Biochemist: The target is disease resistance protein RGA5-like isoform X1 from Diospyros lotus, or possibly one domain of it, and the binder is a nanobody.

Target sequence: MIRAGQDKKQRIVIKLTMKSPKDRSKAMTIATKAAVSGNVSVKFEGEEKDKLVVIGNRVDHTALMKLLRKKVDRHASLEEVKEVEDIPA

Starting nanobody: QVQLQESGGGLVQAGGSLRLSCAASGRTFSIFSMGWFRQAPGTEREFVAAITRRDGKTYYADSVKGRFTISIDKAKNTVYLQMNSLKPEDTAVYYCAALGLVSGGWYKLYWGQGTQVTVSS

The two are predicted to dock like this:
Amino acid sequence: MIRAGQDKKQRIVIKLTMKSPKDRSKAMTIATKAAVSGNVSVKFEGEEKDKLVVIGNRVDHTALMKLLRKKVDRHASLEEVKEVEDIPA
Amino acid sequence: QVQLQESGGGLVQAGGSLRLSCAASGRTFSIFSMGWFRQAPGTEREFVAAITRRDGKTYYADSVKGRFTISIDKAKNTVYLQMNSLKPEDTAVYYCAALGLVSGGWYKLYWGQGTQVTVSS
């Protein structure tokens, strides 16, 4: 059965260097800007917590990357964009 | 879970001022940041302002810089949006949002019900 609308969420993984707690706060706040069309969940992953994971509906990852590169890490890289189900409760 | 209750919306003349409030309840200790979004009819919801609870760092959309000020009362878990020099294009439903820690190291964005702001010419 085909569902109408935008029911699927996107998982976006971004590698970036966050030198300070302020950098992490900036990255988190910038990720919430991606919430323009729905719910967003955010997490830091990786051995050095150098990956920002965003799960949400219709996340504009191009705009997100532009802001992260400008405000946090000019060398931030997009590692993953794929459709997923929501995070576990 | 975090619950958010907005107040302070209403009708105001262009050039006027309005102050929005948003009180958080529930698992308020989990809140990382609070902020405001707005949505005018026929448009997507847009970011307005945010403040980090711990250090008070603020962030603003370009369209509101210099006119709007976000602040927080940490003891009351209440965020405020002081809106000055209001323009008709500021007319929208304003939504409070909070980013709160949940299980597994995830932060989820919680939303209030919205409060209408109408700026007349």

Where is the site?

Structural biologist: It spans a helical face of the target, the neighboring strands and nearby loops. All structures and binding outcomes here come from a structure prediction model, and none is measured. Numbering runs sequentially along each chain, without an antibody scheme.

Biochemist: Each step modifies the incumbent, the best design so far. What does Y107A+L109I do to the starting nanobody?

Structural biologist: In CDR3, Y107 rests on target M28 and L109 on T32, while their backbones hydrogen-bond to those of target V42 and V40, respectively. The predicted loss is large, with no reliable placement of the binder. These side chains may support the backbone pairing, but neither substitution can be blamed individually.

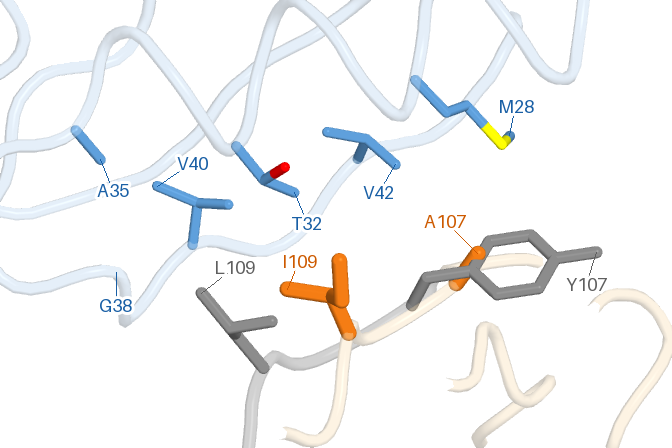
Y107A+L109I near target M28, T32, V40 and V42, with old side chains gray, new ones orange and target residues blue. Here and below, any dashes link polar atoms that lie close in one sampled model; the text counts only contacts that most of the models share.

Biochemist: What about F32Y+L109V?

Structural biologist: F32 in CDR1 lies against target S25 and M28, and L109 meets T32 and V40. The pair comes out behind in the prediction. Y32 keeps only M28. V109 retains the backbone bond and packs against V40, but both it and binder L99 lose target T32. Thinner coverage of the helix may be the cost.

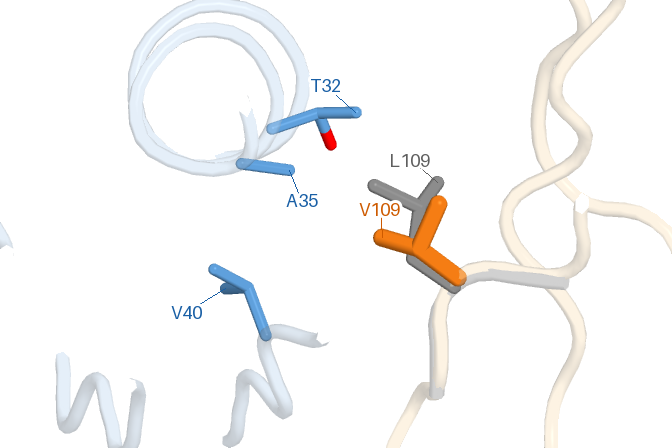
L109V beside target T32, A35 and V40.

Biochemist: And V102K?

Structural biologist: V102 in CDR3 only grazes target I87. Predicted binding is essentially unchanged, so the starting design stays. The lysine brushes target A89, probably too lightly for its chemistry to matter.

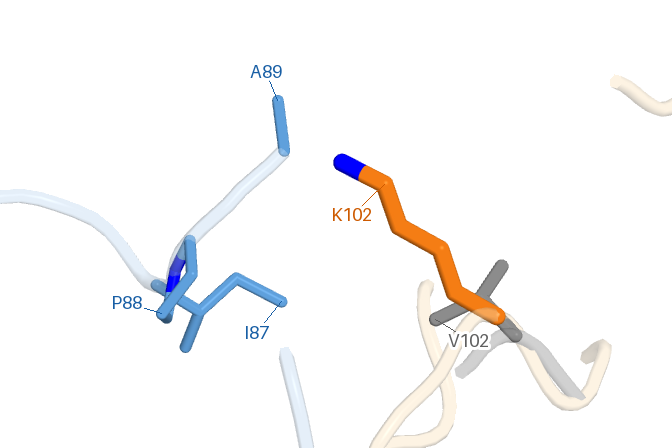
V102K with target I87, P88 and A89.

Biochemist: How does F32L+G104E fare?

Structural biologist: F32 contacts target S25 and M28, and the backbone of G104 in CDR3 hydrogen-bonds to K43. The modelled interface improves, making this the incumbent. Both new residues preserve those contacts. Elsewhere, binder S33 gains a hydrogen bond to target T29, binder F37 meets K33, and binder L99 reaches V42. The smaller leucine may let the helix settle closer, or replacing glycine may steady the loop; this step cannot separate the two.

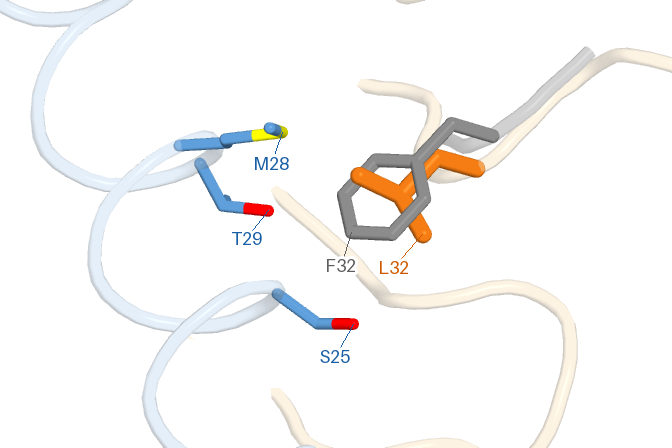
F32L beside target S25, M28 and T29.

Biochemist: What happens with R54S?

Structural biologist: R54 in CDR2 has no lasting contact with the target. The prediction stays level, and arginine is retained. Serine makes no steady contact either, which probably explains the indifference.

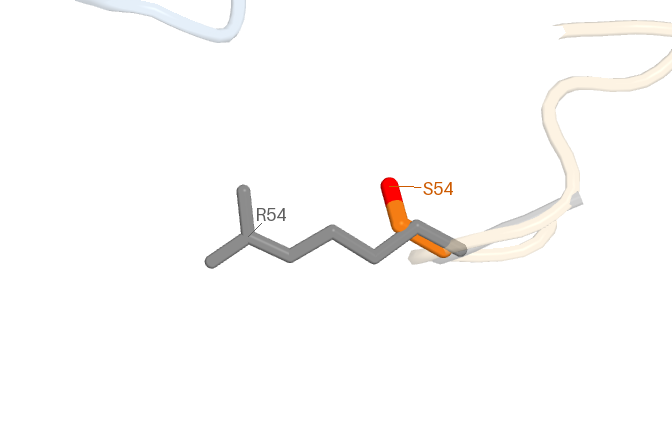
R54S, with no target residue near enough to draw.

Biochemist: And exchanging aromatics with W106Y?

Structural biologist: W106 in CDR3 spreads across target strand residues S41, V42, K43, V53 and I55. The variant is far less likely to bind, by the model, and has no dependable bound arrangement. Tyrosine's smaller ring and polar hydroxyl probably cannot replace the broad indole on this partly hydrophobic patch.

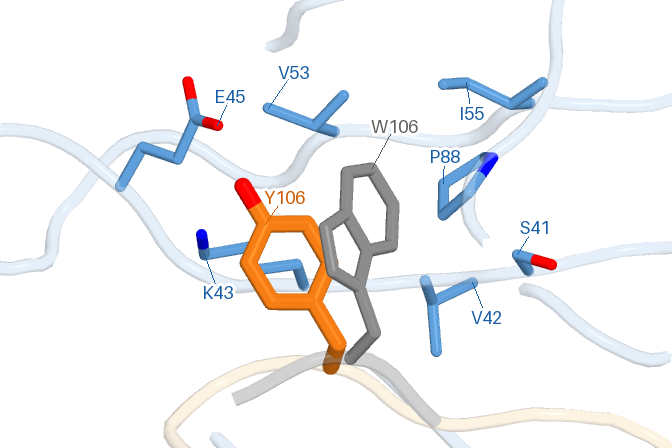
W106Y laid onto the earlier design's pose, near target S41, V42, K43, V53 and I55.

Biochemist: What does L32M do?

Structural biologist: L32 sits against target S25 and M28. Predicted binding is much weaker. Methionine touches the same residues, so the local contacts don't explain it. Farther away, the binder's framework residues F37 and R45 lose target K33 and V36, respectively, suggesting that side-chain shape here affects how the whole nanobody sits.

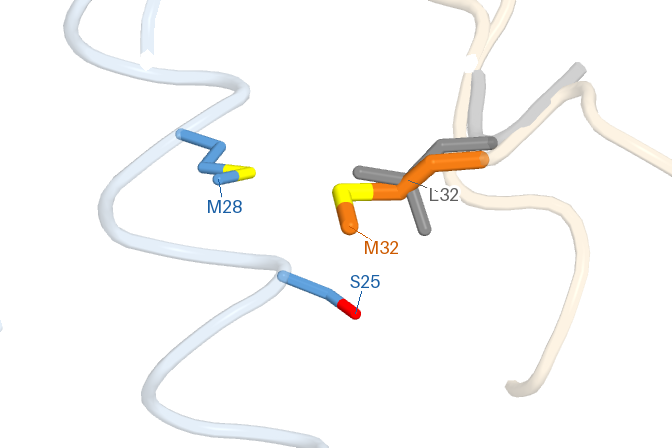
L32M next to target S25 and M28.

Biochemist: How about L99I?

Structural biologist: L99 in CDR3 bridges target M28 and T32 on the helix and V42 on the strand. The modelled interface deteriorates sharply, leaving the binder's position uncertain. Isoleucine is similarly hydrophobic but branches closer to the backbone, which may fit this junction poorly.

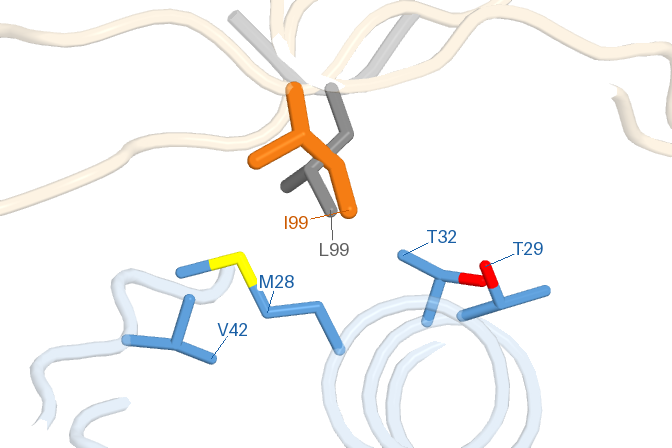
L99I among target M28, T29, T32 and V42.

Biochemist: And A50Y?

Structural biologist: A50 in CDR2 just skims target T29. This falls far behind in the prediction, and no convincing complex emerges. There is probably too little room for a ring so close to the helix.

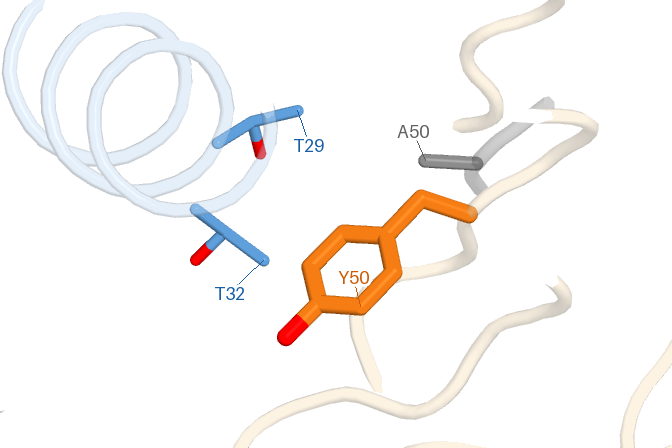
A50Y near target T29 and T32.

Biochemist: What comes of E104D+W106L?

Structural biologist: E104 bonds through its backbone to target K43, and W106 covers the strand patch. The result is a predicted loss. D104 only brushes K43, L106 keeps K43 alone, and binder F37 and R45 lose their packing. Reduced coverage would fit the W106Y result, although the aspartate may contribute.

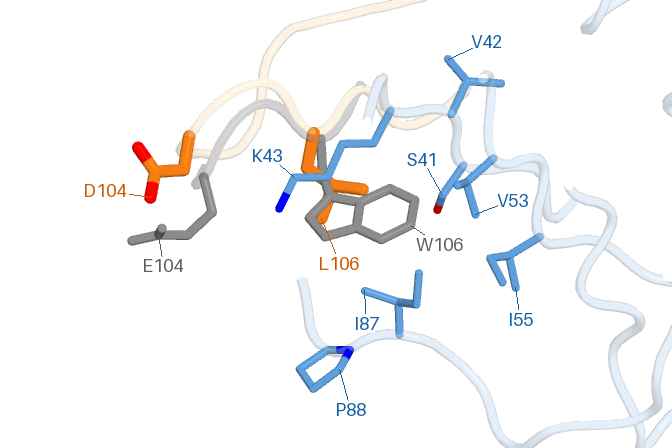
E104D+W106L with target S41, V42, K43, V53 and I55.

Biochemist: What about K57F?

Structural biologist: K57 in CDR2 makes no persistent target contact. The substitution comes out ahead in the prediction and joins F32L+G104E in the incumbent. F57 packs against target K26 and I30, whose hydrocarbon portions plausibly suit a ring, while the old lysine may have been repelled by K26. Binder T52 gains target T29, binder F37 shifts from K33 to A35, and binder R45 bonds to the A35 backbone. Binder Y59 gives up K26.

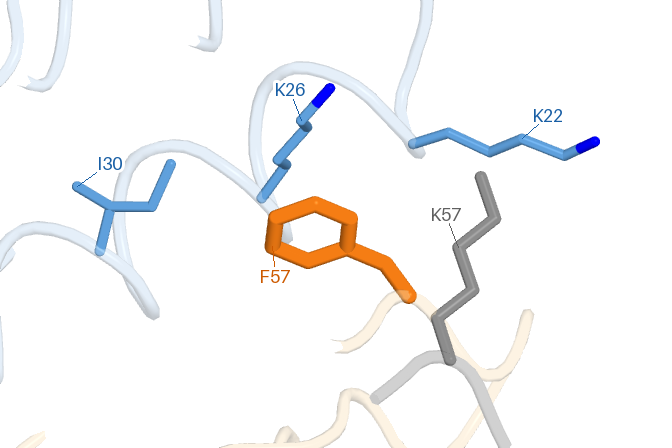
K57F beside target K22, K26 and I30.

Biochemist: How does T52G compare?

Structural biologist: T52 in CDR2 now leans on target T29. Predicted binding is weaker. Glycine scarcely reaches S25 and T29, and binder S33 loses its hydrogen bond to T29. Binder L32 also leaves S25, and the salt bridge from binder E44 to target R58 disappears. Threonine seems to brace the helix in a way that new packing by binder F37 and F57 cannot replace.

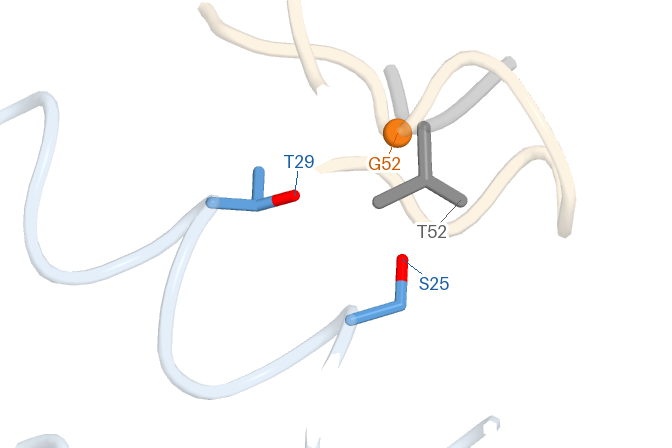
T52G with target S25 and T29.

Biochemist: And R54S on this incumbent?

Structural biologist: R54 still lacks a steady partner. The prediction again hardly moves, and the substitution is not kept. Serine comes just within reach of target S25, apparently remaining peripheral.

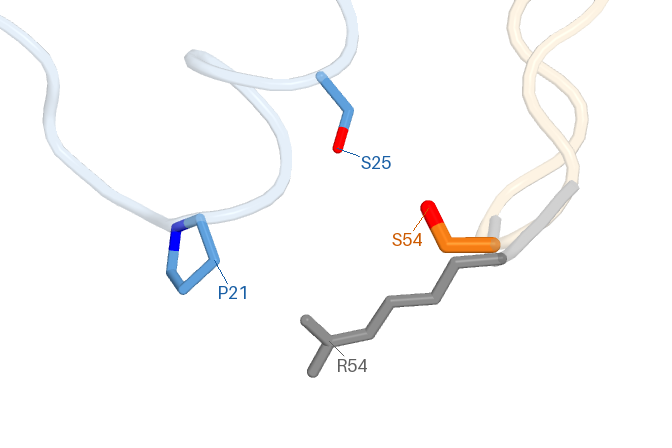
R54S near target P21 and S25.

Biochemist: What does L32R+G105D give?

Structural biologist: L32 contacts target S25 and M28, while G105 in CDR3 lightly touches V42 and K43. It gives a large predicted loss. R32 keeps only M28. D105 gains a backbone bond with target F44 and a salt bridge with K49, but binder E104 loses its bond to K43 and binder L99 loses V42. Burying arginine's charge or reshaping the loop could outweigh the new bonds.

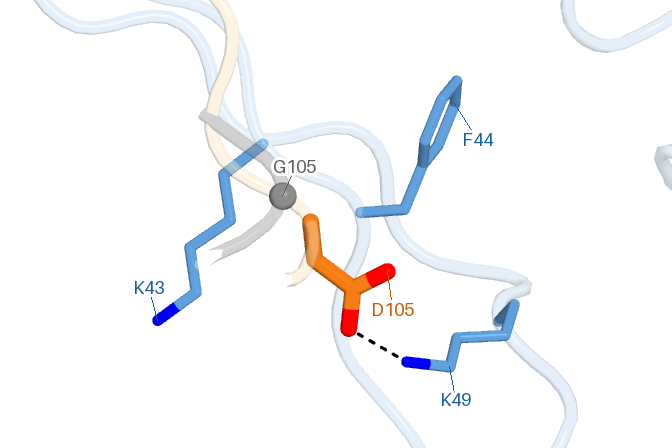
G105D beside target K43, F44 and K49.

Biochemist: How about I31T?

Structural biologist: I31 in CDR1 has no stable target contact. The variant is about as likely to bind, by the model, so the incumbent stands. Threonine finds no partner either, and its neighbor L32 loses target S25 at little apparent cost.

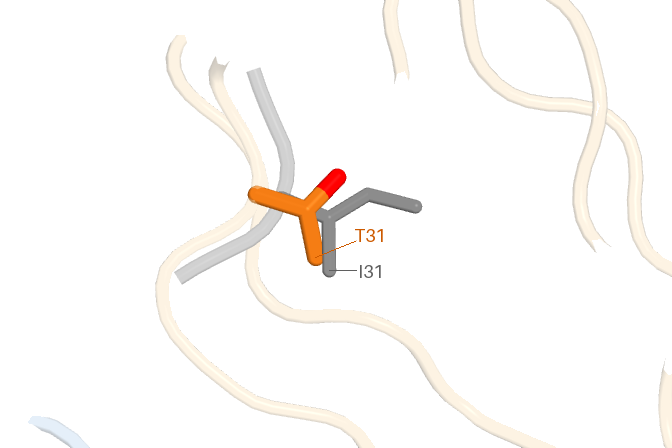
I31T, with no target residue close enough to show.

Biochemist: And D55S+L109Y?

Structural biologist: D55 in CDR2 rests on target K22, while L109 contacts T32 and makes a backbone hydrogen bond to N39. Predicted binding is about the same, and neither substitution is carried forward. S55 keeps K22, and Y109 hydrogen-bonds to T32 and packs against T32 and G38. Binder F37 and R45 move from target A35 toward S37, and binder T52 loses T29. The gains and losses may cancel.

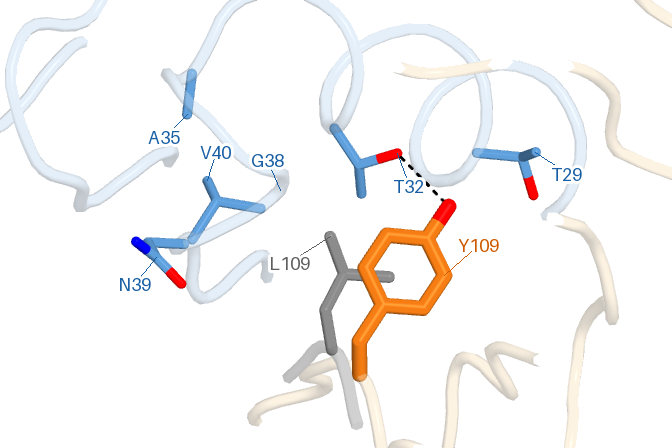
L109Y among target T32, A35, G38, N39 and V40.

Biochemist: Which design is best overall?

Structural biologist: The one carrying F32L+K57F+G104E. Its predicted binding is much stronger than the starting nanobody's, and its interface is modelled with confidence.

Final sequence: QVQLQESGGGLVQAGGSLRLSCAASGRTFSILSMGWFRQAPGTEREFVAAITRRDGFTYYADSVKGRFTISIDKAKNTVYLQMNSLKPEDTAVYYCAALGLVSEGWYKLYWGQGTQVTVSS

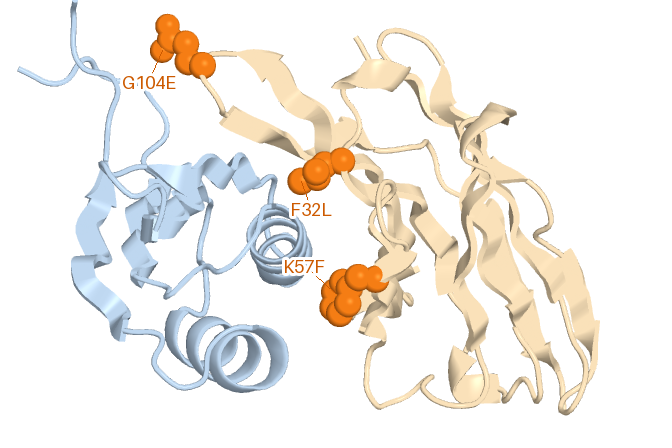
The whole final complex, target pale blue and binder pale orange, with the side chains of F32L+K57F+G104E as orange spheres.

Biochemist: So what does this target want from a binder?

Structural biologist: The predictions favor closely fitted hydrophobic packing alongside backbone hydrogen bonds. In CDR3, that means tryptophan at 106 over the target's strands and leucine at 99 between helix and strand. Binder Y107 packs against target M28 and pairs with the V42 backbone, while leucine or tyrosine at 109 covers T32, though evidence for both positions comes from paired substitutions.

Along the helix, they favor phenylalanine at binder 57 against target K26 and I30, threonine at 52 against T29, and a small residue at 50. Binder L32 and E104 are favored as a pair. The framework contributes too, with binder E44 forming a salt bridge to target R58. Binder positions 31, 54 and 102 tolerate the substitutions tried.

The predictions argue against bulk at 50, glycine at 52 and smaller side chains at 106. Even conservative substitutions such as L32M and L99I bring large predicted losses, so hydrophobicity alone appears insufficient without a matching shape.